The target is a tetratricopeptide repeat protein from Thermogutta sp.

Target sequence: MTIHDRNTIRITRRLREAAGYMEFGMLSHALQALPTEGLGVWEGPTFFLRGQILTALGNLSEAAASFRHAAEVSSFPHDRIAWLALSHCVRRAGDVDAAVHYLGRARGAFSRHLFLTNEERTALPFQTEERREKEGKA

Starting binder sequence: MFLELIEKILEIASDSELAEEVRDLFELMEILYEQRRNSDGNDVDSIWFILKFPFLKKILEEIYEEIVERRERRERR

All structures and binding effects described here were predicted by computation, and none was measured.

The first mutant combined D43->P and E69->R in the binder's third helix and was superior to the starting design by the score. D43 had hydrogen-bonded to target H4, whereas proline rested against target T8 and W42 in a shifted pose. Position 69 made no lasting contact as either residue, so the nonpolar proline ring was the likelier contributor. Both replacements entered the running best.

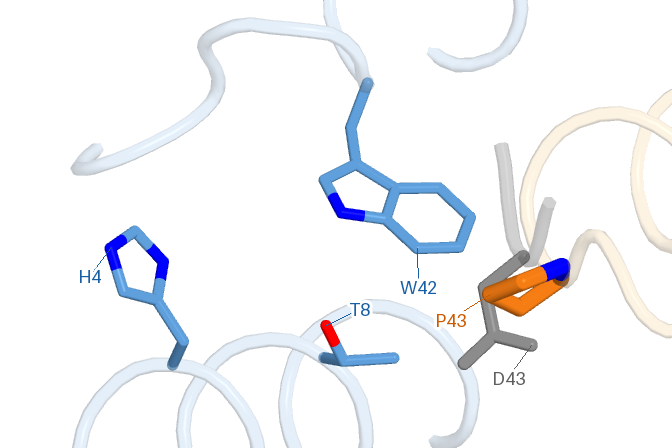
D43->P beside target H4, T8 and W42, with the old side chain in gray, the new one in orange and target residues in blue. Each close-up shows one of several predicted models, with close polar atoms joined by dashes; a bond that most other predictions lack is treated as absent in the text.

Y33->E and E34->D in the second helix, with F55->Y in the third, left the score essentially level. Positions 33 and 34 stayed off the interface. Tyrosine kept phenylalanine's contacts with target F48, I81 and A85 and traded L84 for Q52, suggesting that this site could accept either aromatic ring. The running best was unchanged.

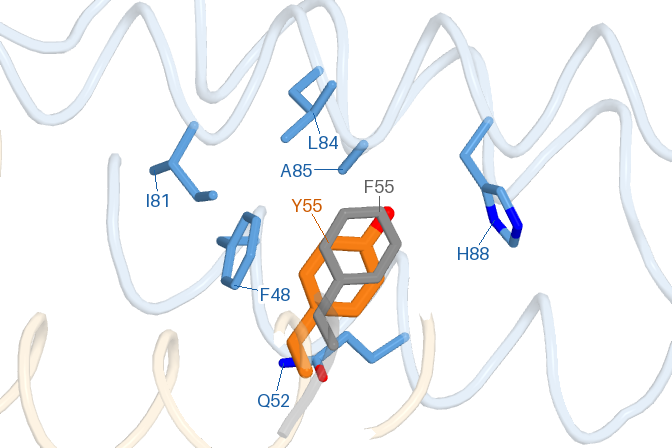
F55->Y among target F48, Q52, I81, L84, A85 and H88.

E27->M with W48->T brought a large predicted loss, and no reliable complex could be modelled. Binder E27 had made no steady contact, but W48 had spread across target G44, P45, F48, H78 and I81. Small, branched threonine could hardly cover the same surface, making it the likelier cause. Neither replacement was kept.

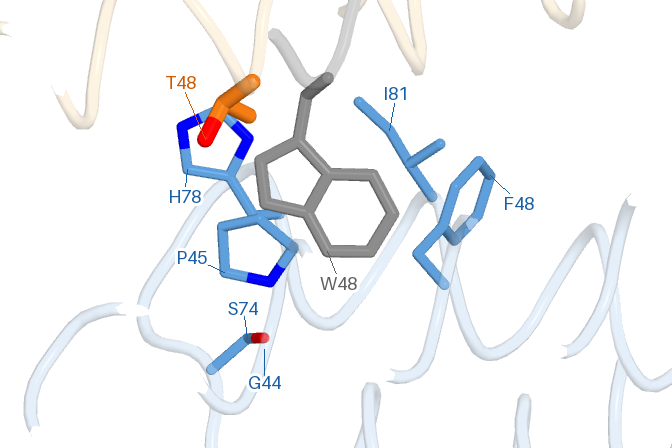
W48->T near target G44, P45, F48, S74, H78 and I81.

The next mutant carried E17->L, L28->N and V44->H, and yielded a predicted gain. In the second helix, L17 made new contacts with target R91 and V100, while N28, like the leucine before it, only grazed the target. In the third, H44 preserved valine's packing against target V41 and W42 and added a hydrogen bond to the V41 backbone. The pose shifted, bringing binder E21 and D24 against target L103. No single replacement could be credited, and all three joined the running best.

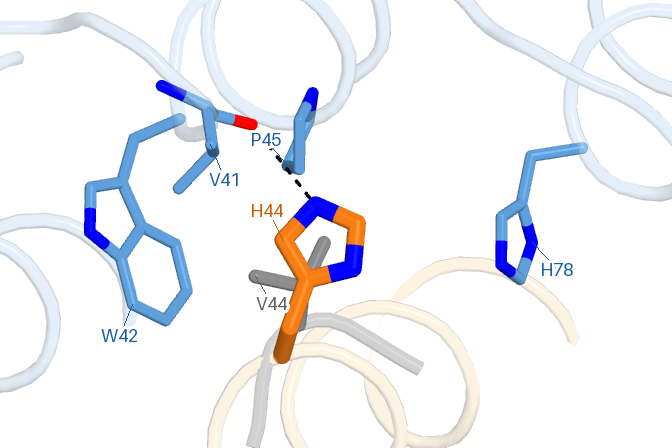
V44->H with target V41, W42, P45 and H78.

L17->I, L18->P and I47->L together were inferior by the score. L47 touched the same target residues as isoleucine had: T12, L15, R16 and W42. However, position 17 lost target R91 and V100, and position 18 lost R91. Proline lacks the backbone NH that helical hydrogen bonding needs, so it may have distorted this stretch of the second helix. The mutant was set aside.

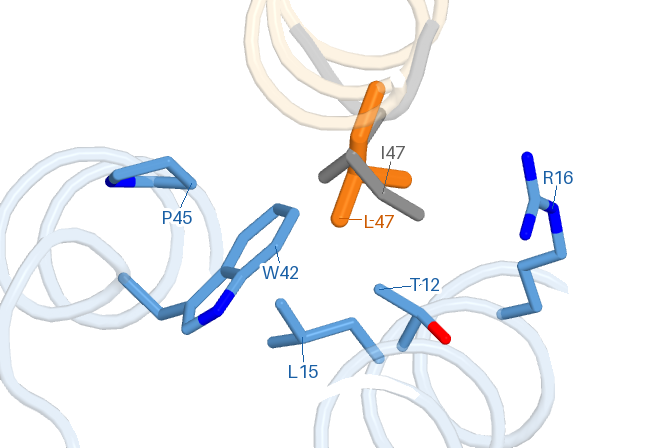
I47->L alongside target T12, L15, R16, W42 and P45.

D24->S, alone in the second helix, produced a large predicted gain. Aspartate had lain against target L84 and L103, whereas serine touched target R107. Nearby, binder E20 reached target L103 and binder E21 formed a hydrogen bond with target H88. Holding a carboxylate against leucines is costly because it must shed water, and a small neutral side chain probably relieved that cost while letting the helix settle. This mutant became the running best.

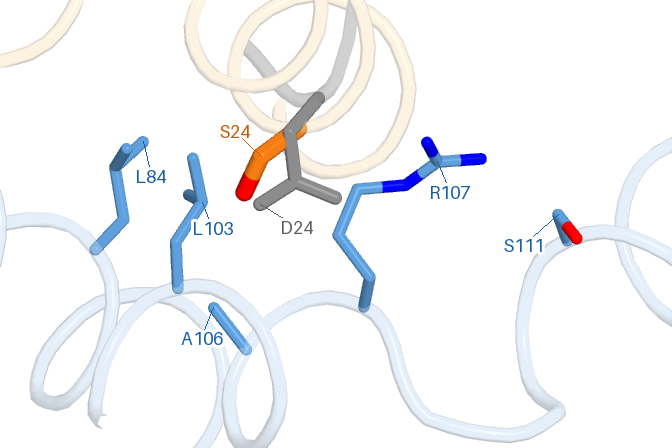
D24->S near target L84, L103, A106, R107 and S111.

Another single replacement, L51->W, was far inferior by the score and gave no dependable pose. In the third helix, leucine had nestled against target P45, F48 and L49, with a backbone hydrogen bond to target Q52. The bulky, rigid indole was presumably too large for that space, and L51 was retained.

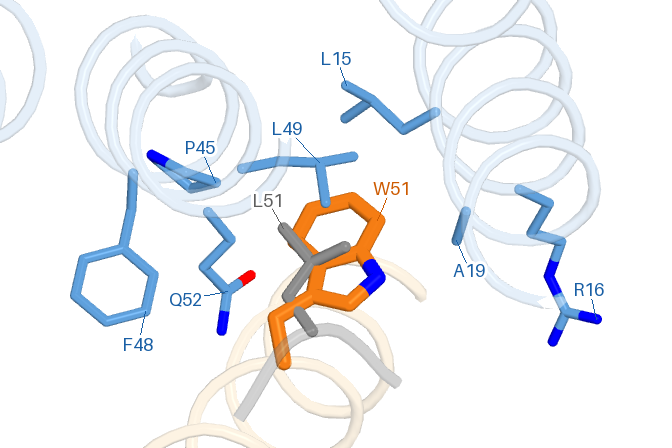
L51->W amid target L15, R16, A19, P45, F48, L49 and Q52.

A mutant with S24->Q, E27->N and L51->M showed a predicted loss. Q24 left target R107 to touch L84 and hydrogen-bond to the L103 backbone. N27 gave up the salt bridge that glutamate had by then formed with target R107. M51 kept leucine's packing partners and added target L15, but lost the bond to Q52. The weakened hold on R107 was one plausible cause, with the new contacts apparently unable to compensate. None of these was carried forward.

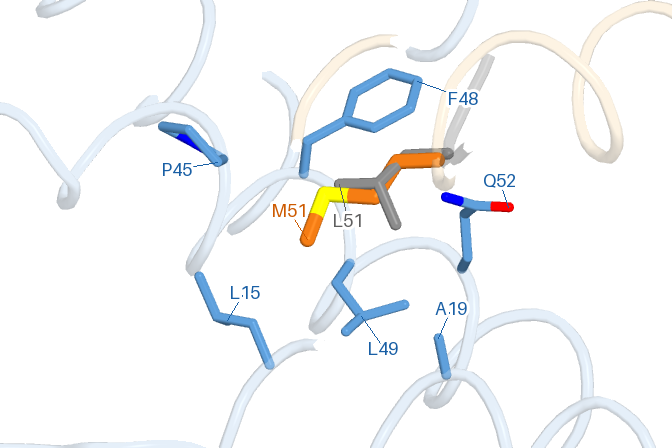
L51->M with target L15, A19, P45, F48, L49 and Q52.

With E20->K, R23->Y and N28->L, all in the second helix, the predicted loss was large. E20 had paired with target R107 and touched L103, but lysine, which would repel arginine, did neither. Y23 removed a positive charge near R107, yet merely brushed target L116 and N118 in the shifted pose. L28 touched target I81 and L84 but could not replace the hydrogen bond that N28 had come to make with the I81 backbone. The two lost polar links probably mattered, and the running best stood.

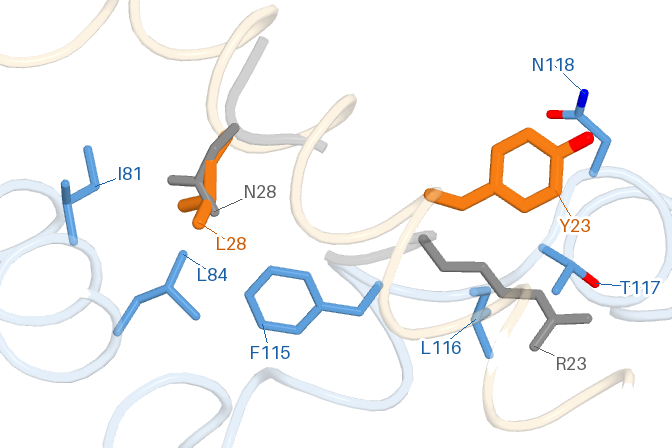
R23->Y and N28->L with target I81, L84, F115, L116, T117 and N118, the old binder overlaid on the new pose.

The combination of I31->R, K52->L and E66->R was also far inferior by the score. In the second helix, I31 had rested on target P77, R80 and F110, and arginine held none of them. In the third, L52 touched target F48 and I81 but lacked lysine's hydrogen bond to H78, while R66 lost glutamate's salt bridge to target R91. Each replacement removed an interaction, so the damage could not be assigned to one. All were discarded.

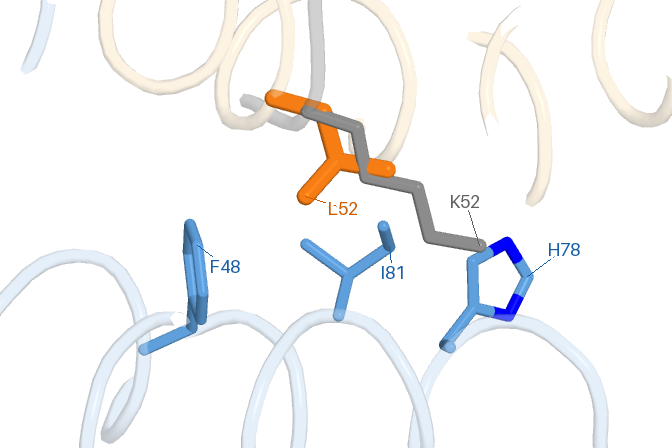
K52->L next to target F48, H78 and I81.

E21->R and E27->D gave a predicted loss. E21, in the second helix, had hydrogen-bonded to target H88 and paired with R91. Arginine touched target R91 and L103, but placed like charges together. Aspartate, one carbon shorter than glutamate, scarcely reached target R107 from position 27. Charge repulsion and insufficient reach may both have contributed, and the mutant was dropped.

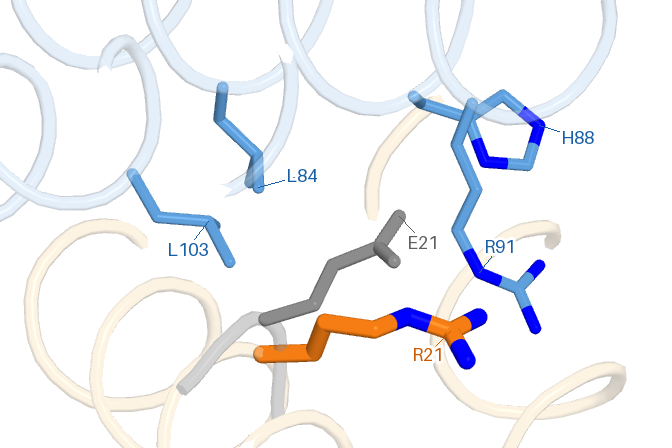
E21->R near target L84, H88, R91 and L103.

E21->M by itself made no appreciable difference to the score. Methionine surrendered the hydrogen bond and salt bridge, and instead lay against target S87, H88 and L103. Nonpolar packing evidently could stand in for those polar links, so position 21 did not seem to need a negative charge. The running best kept E21.

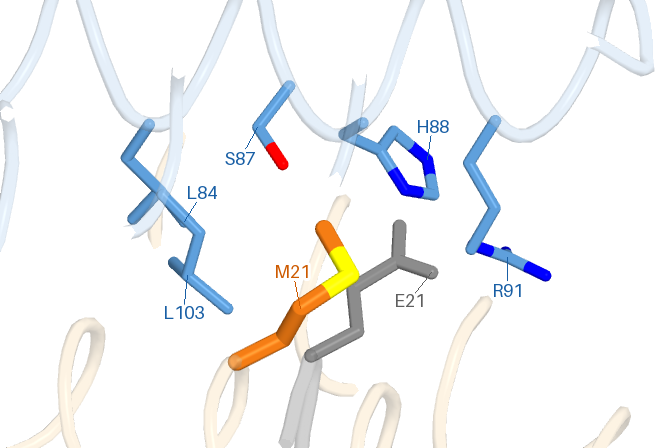
E21->M among target L84, S87, H88, R91 and L103.

L25->V, L51->I and E66->Q together were about equal to the running best by the score. Position 25 only skimmed target L84 as either residue. I51 reproduced leucine's contacts, including the backbone bond to target Q52, and Q66 exchanged the salt bridge with target R91 for a hydrogen bond. Similar size and preserved partners probably explained the tie. These replacements were not adopted.

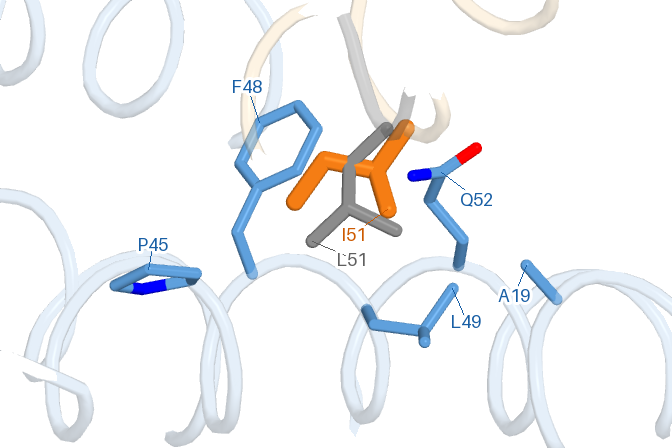
L51->I beside target A19, P45, F48, L49 and Q52.

A predicted gain came from E21->I, I59->L and E61->K. I21 gave up glutamate's polar links and packed against target R91 and L103. In the third helix, L59 kept isoleucine's contact with target H88 and added L84, while position 61 stayed clear of the target. Better coverage of the two target leucines was a plausible reason. Since methionine at 21 had also reached L103 without benefit, side-chain shape or the accompanying replacements may have made the difference. All three passed into the running best.

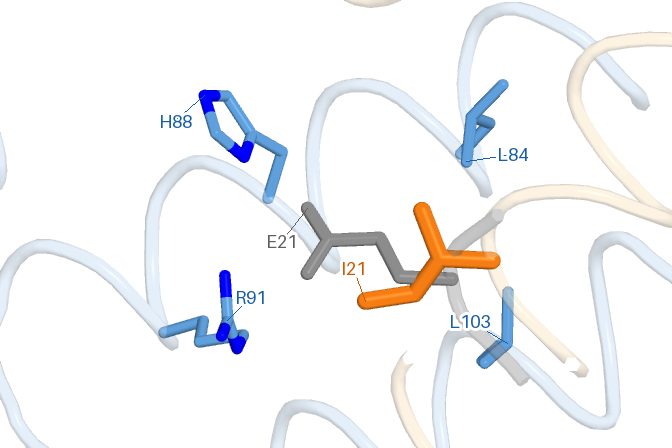
E21->I with target L84, H88, R91 and L103.

The mutant bearing L18->V, L25->T and E62->D proved inferior by the score. Positions 18 and 25 remained marginal, near target R91 and L84 respectively. In the third helix, E62 had hydrogen-bonded to target H88, which the shorter aspartate hardly touched, and binder I21 also lost target L103. Reduced reach at 62 was a likely factor, although valine and threonine also favor helices less than leucine does. The running best stayed in place.

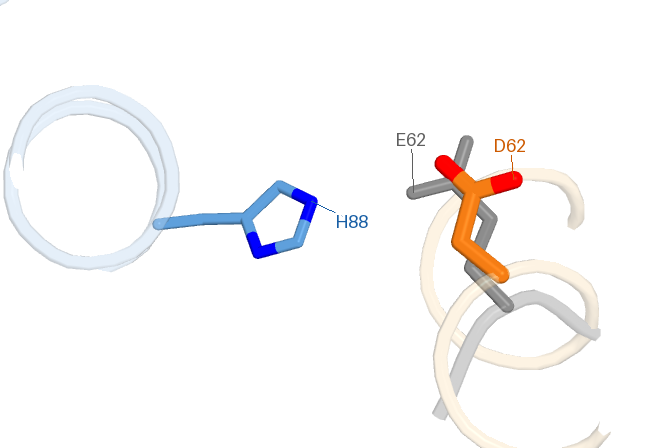
E62->D and target H88.

I50->M, in the third helix, registered neither a predicted gain nor a loss. Methionine kept the contact with target R16 and extended to A19. As the pose shifted, however, binder E27 lost target F110 and binder L51 lost its bond to target Q52, which may have offset the added packing. I50 was retained.

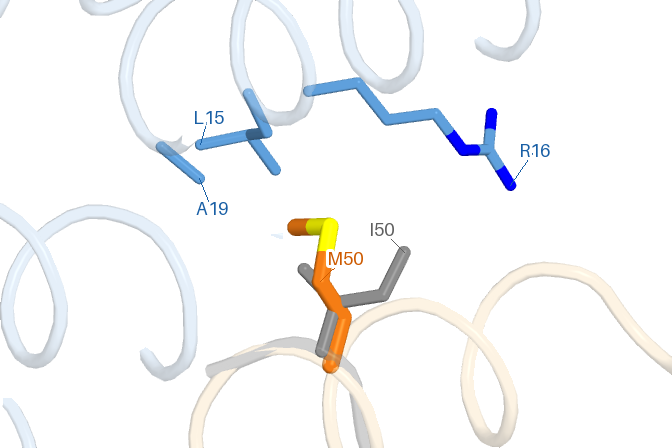
I50->M near target L15, R16 and A19.

N28->T, E30->P and I63->L resulted in a large predicted loss. T28 lost asparagine's packing against target R80 and I81 and its bond to the I81 backbone. P30 touched target L116 in a shifted pose, but placed a proline within the second helix, possibly bending it, and binder R23 and E27 lost contacts with target R107 and F110 respectively. Position 63 went from slight contact with target R91 to none. The mutant was rejected.

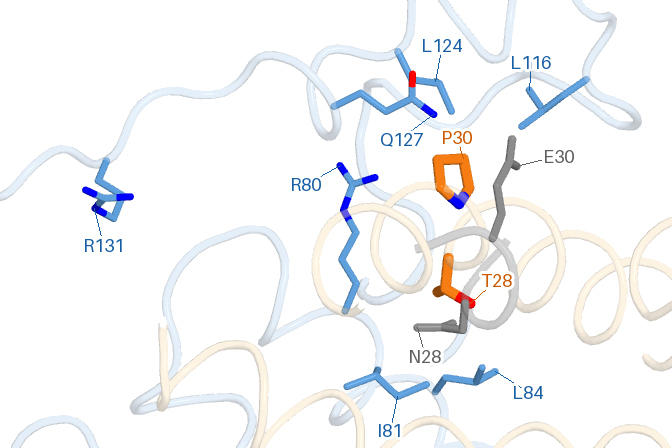
E30->P and N28->T with target R80, I81, L84, L116, L124, Q127 and R131.

The best design overall carried E17->L, E21->I, D24->S, L28->N, D43->P, V44->H, I59->L, E61->K and E69->R. It was far superior to the starting design by the score, and its interface was predicted with confidence.

Final binder sequence: MFLELIEKILEIASDSLLAEIVRSLFENMEILYEQRRNSDGNPHDSIWFILKFPFLKKLLKEIYEEIVRRRERRERR

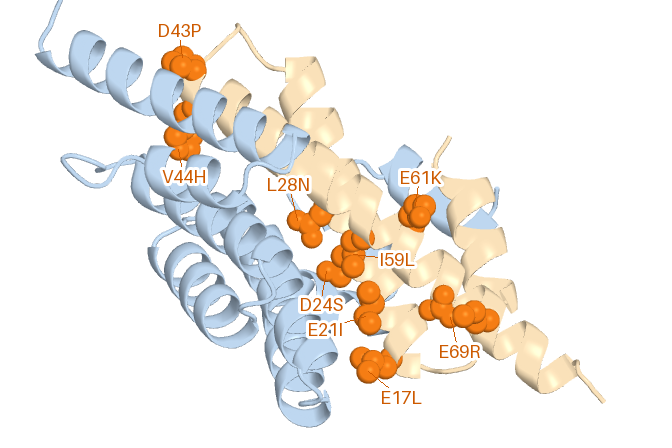
The whole final complex, with the target in pale blue, the binder in pale orange and the side chains that differ from the start as orange spheres.

For this target, the predictions favor a largely nonpolar face on the binder's third helix. Its core is a large aromatic at 48 over target G44, P45, F48 and H78, a leucine-sized residue at 51 against target P45, F48 and L49, and phenylalanine or tyrosine at 55 near target F48, I81 and A85. Binder P43, H44 and I47 cover the target region around T8 and W42, while L56 and L59 cover target I81, L84 and H88.

On the second helix, the predictions favor a small neutral residue at 24, the only replacement that gave a predicted gain on its own. Nonpolar binder L17, I21 and I31 suit target V100, L103 and P77 respectively. The favored polar partners are binder E20 and E27 for target R107, N28 for the target I81 backbone, K52 for target H78, E62 for target H88, and glutamate or glutamine at 66 for target R91.

The predictions argue against tryptophan at binder position 51 and aspartate at 24. Less certainly, because these were tested only in combination, they disfavor a small residue at 48, arginine at 31, shortened acids at 27 and 62, prolines within the second helix, and new positive charges at 20, 21 or 66, which face the target's arginines.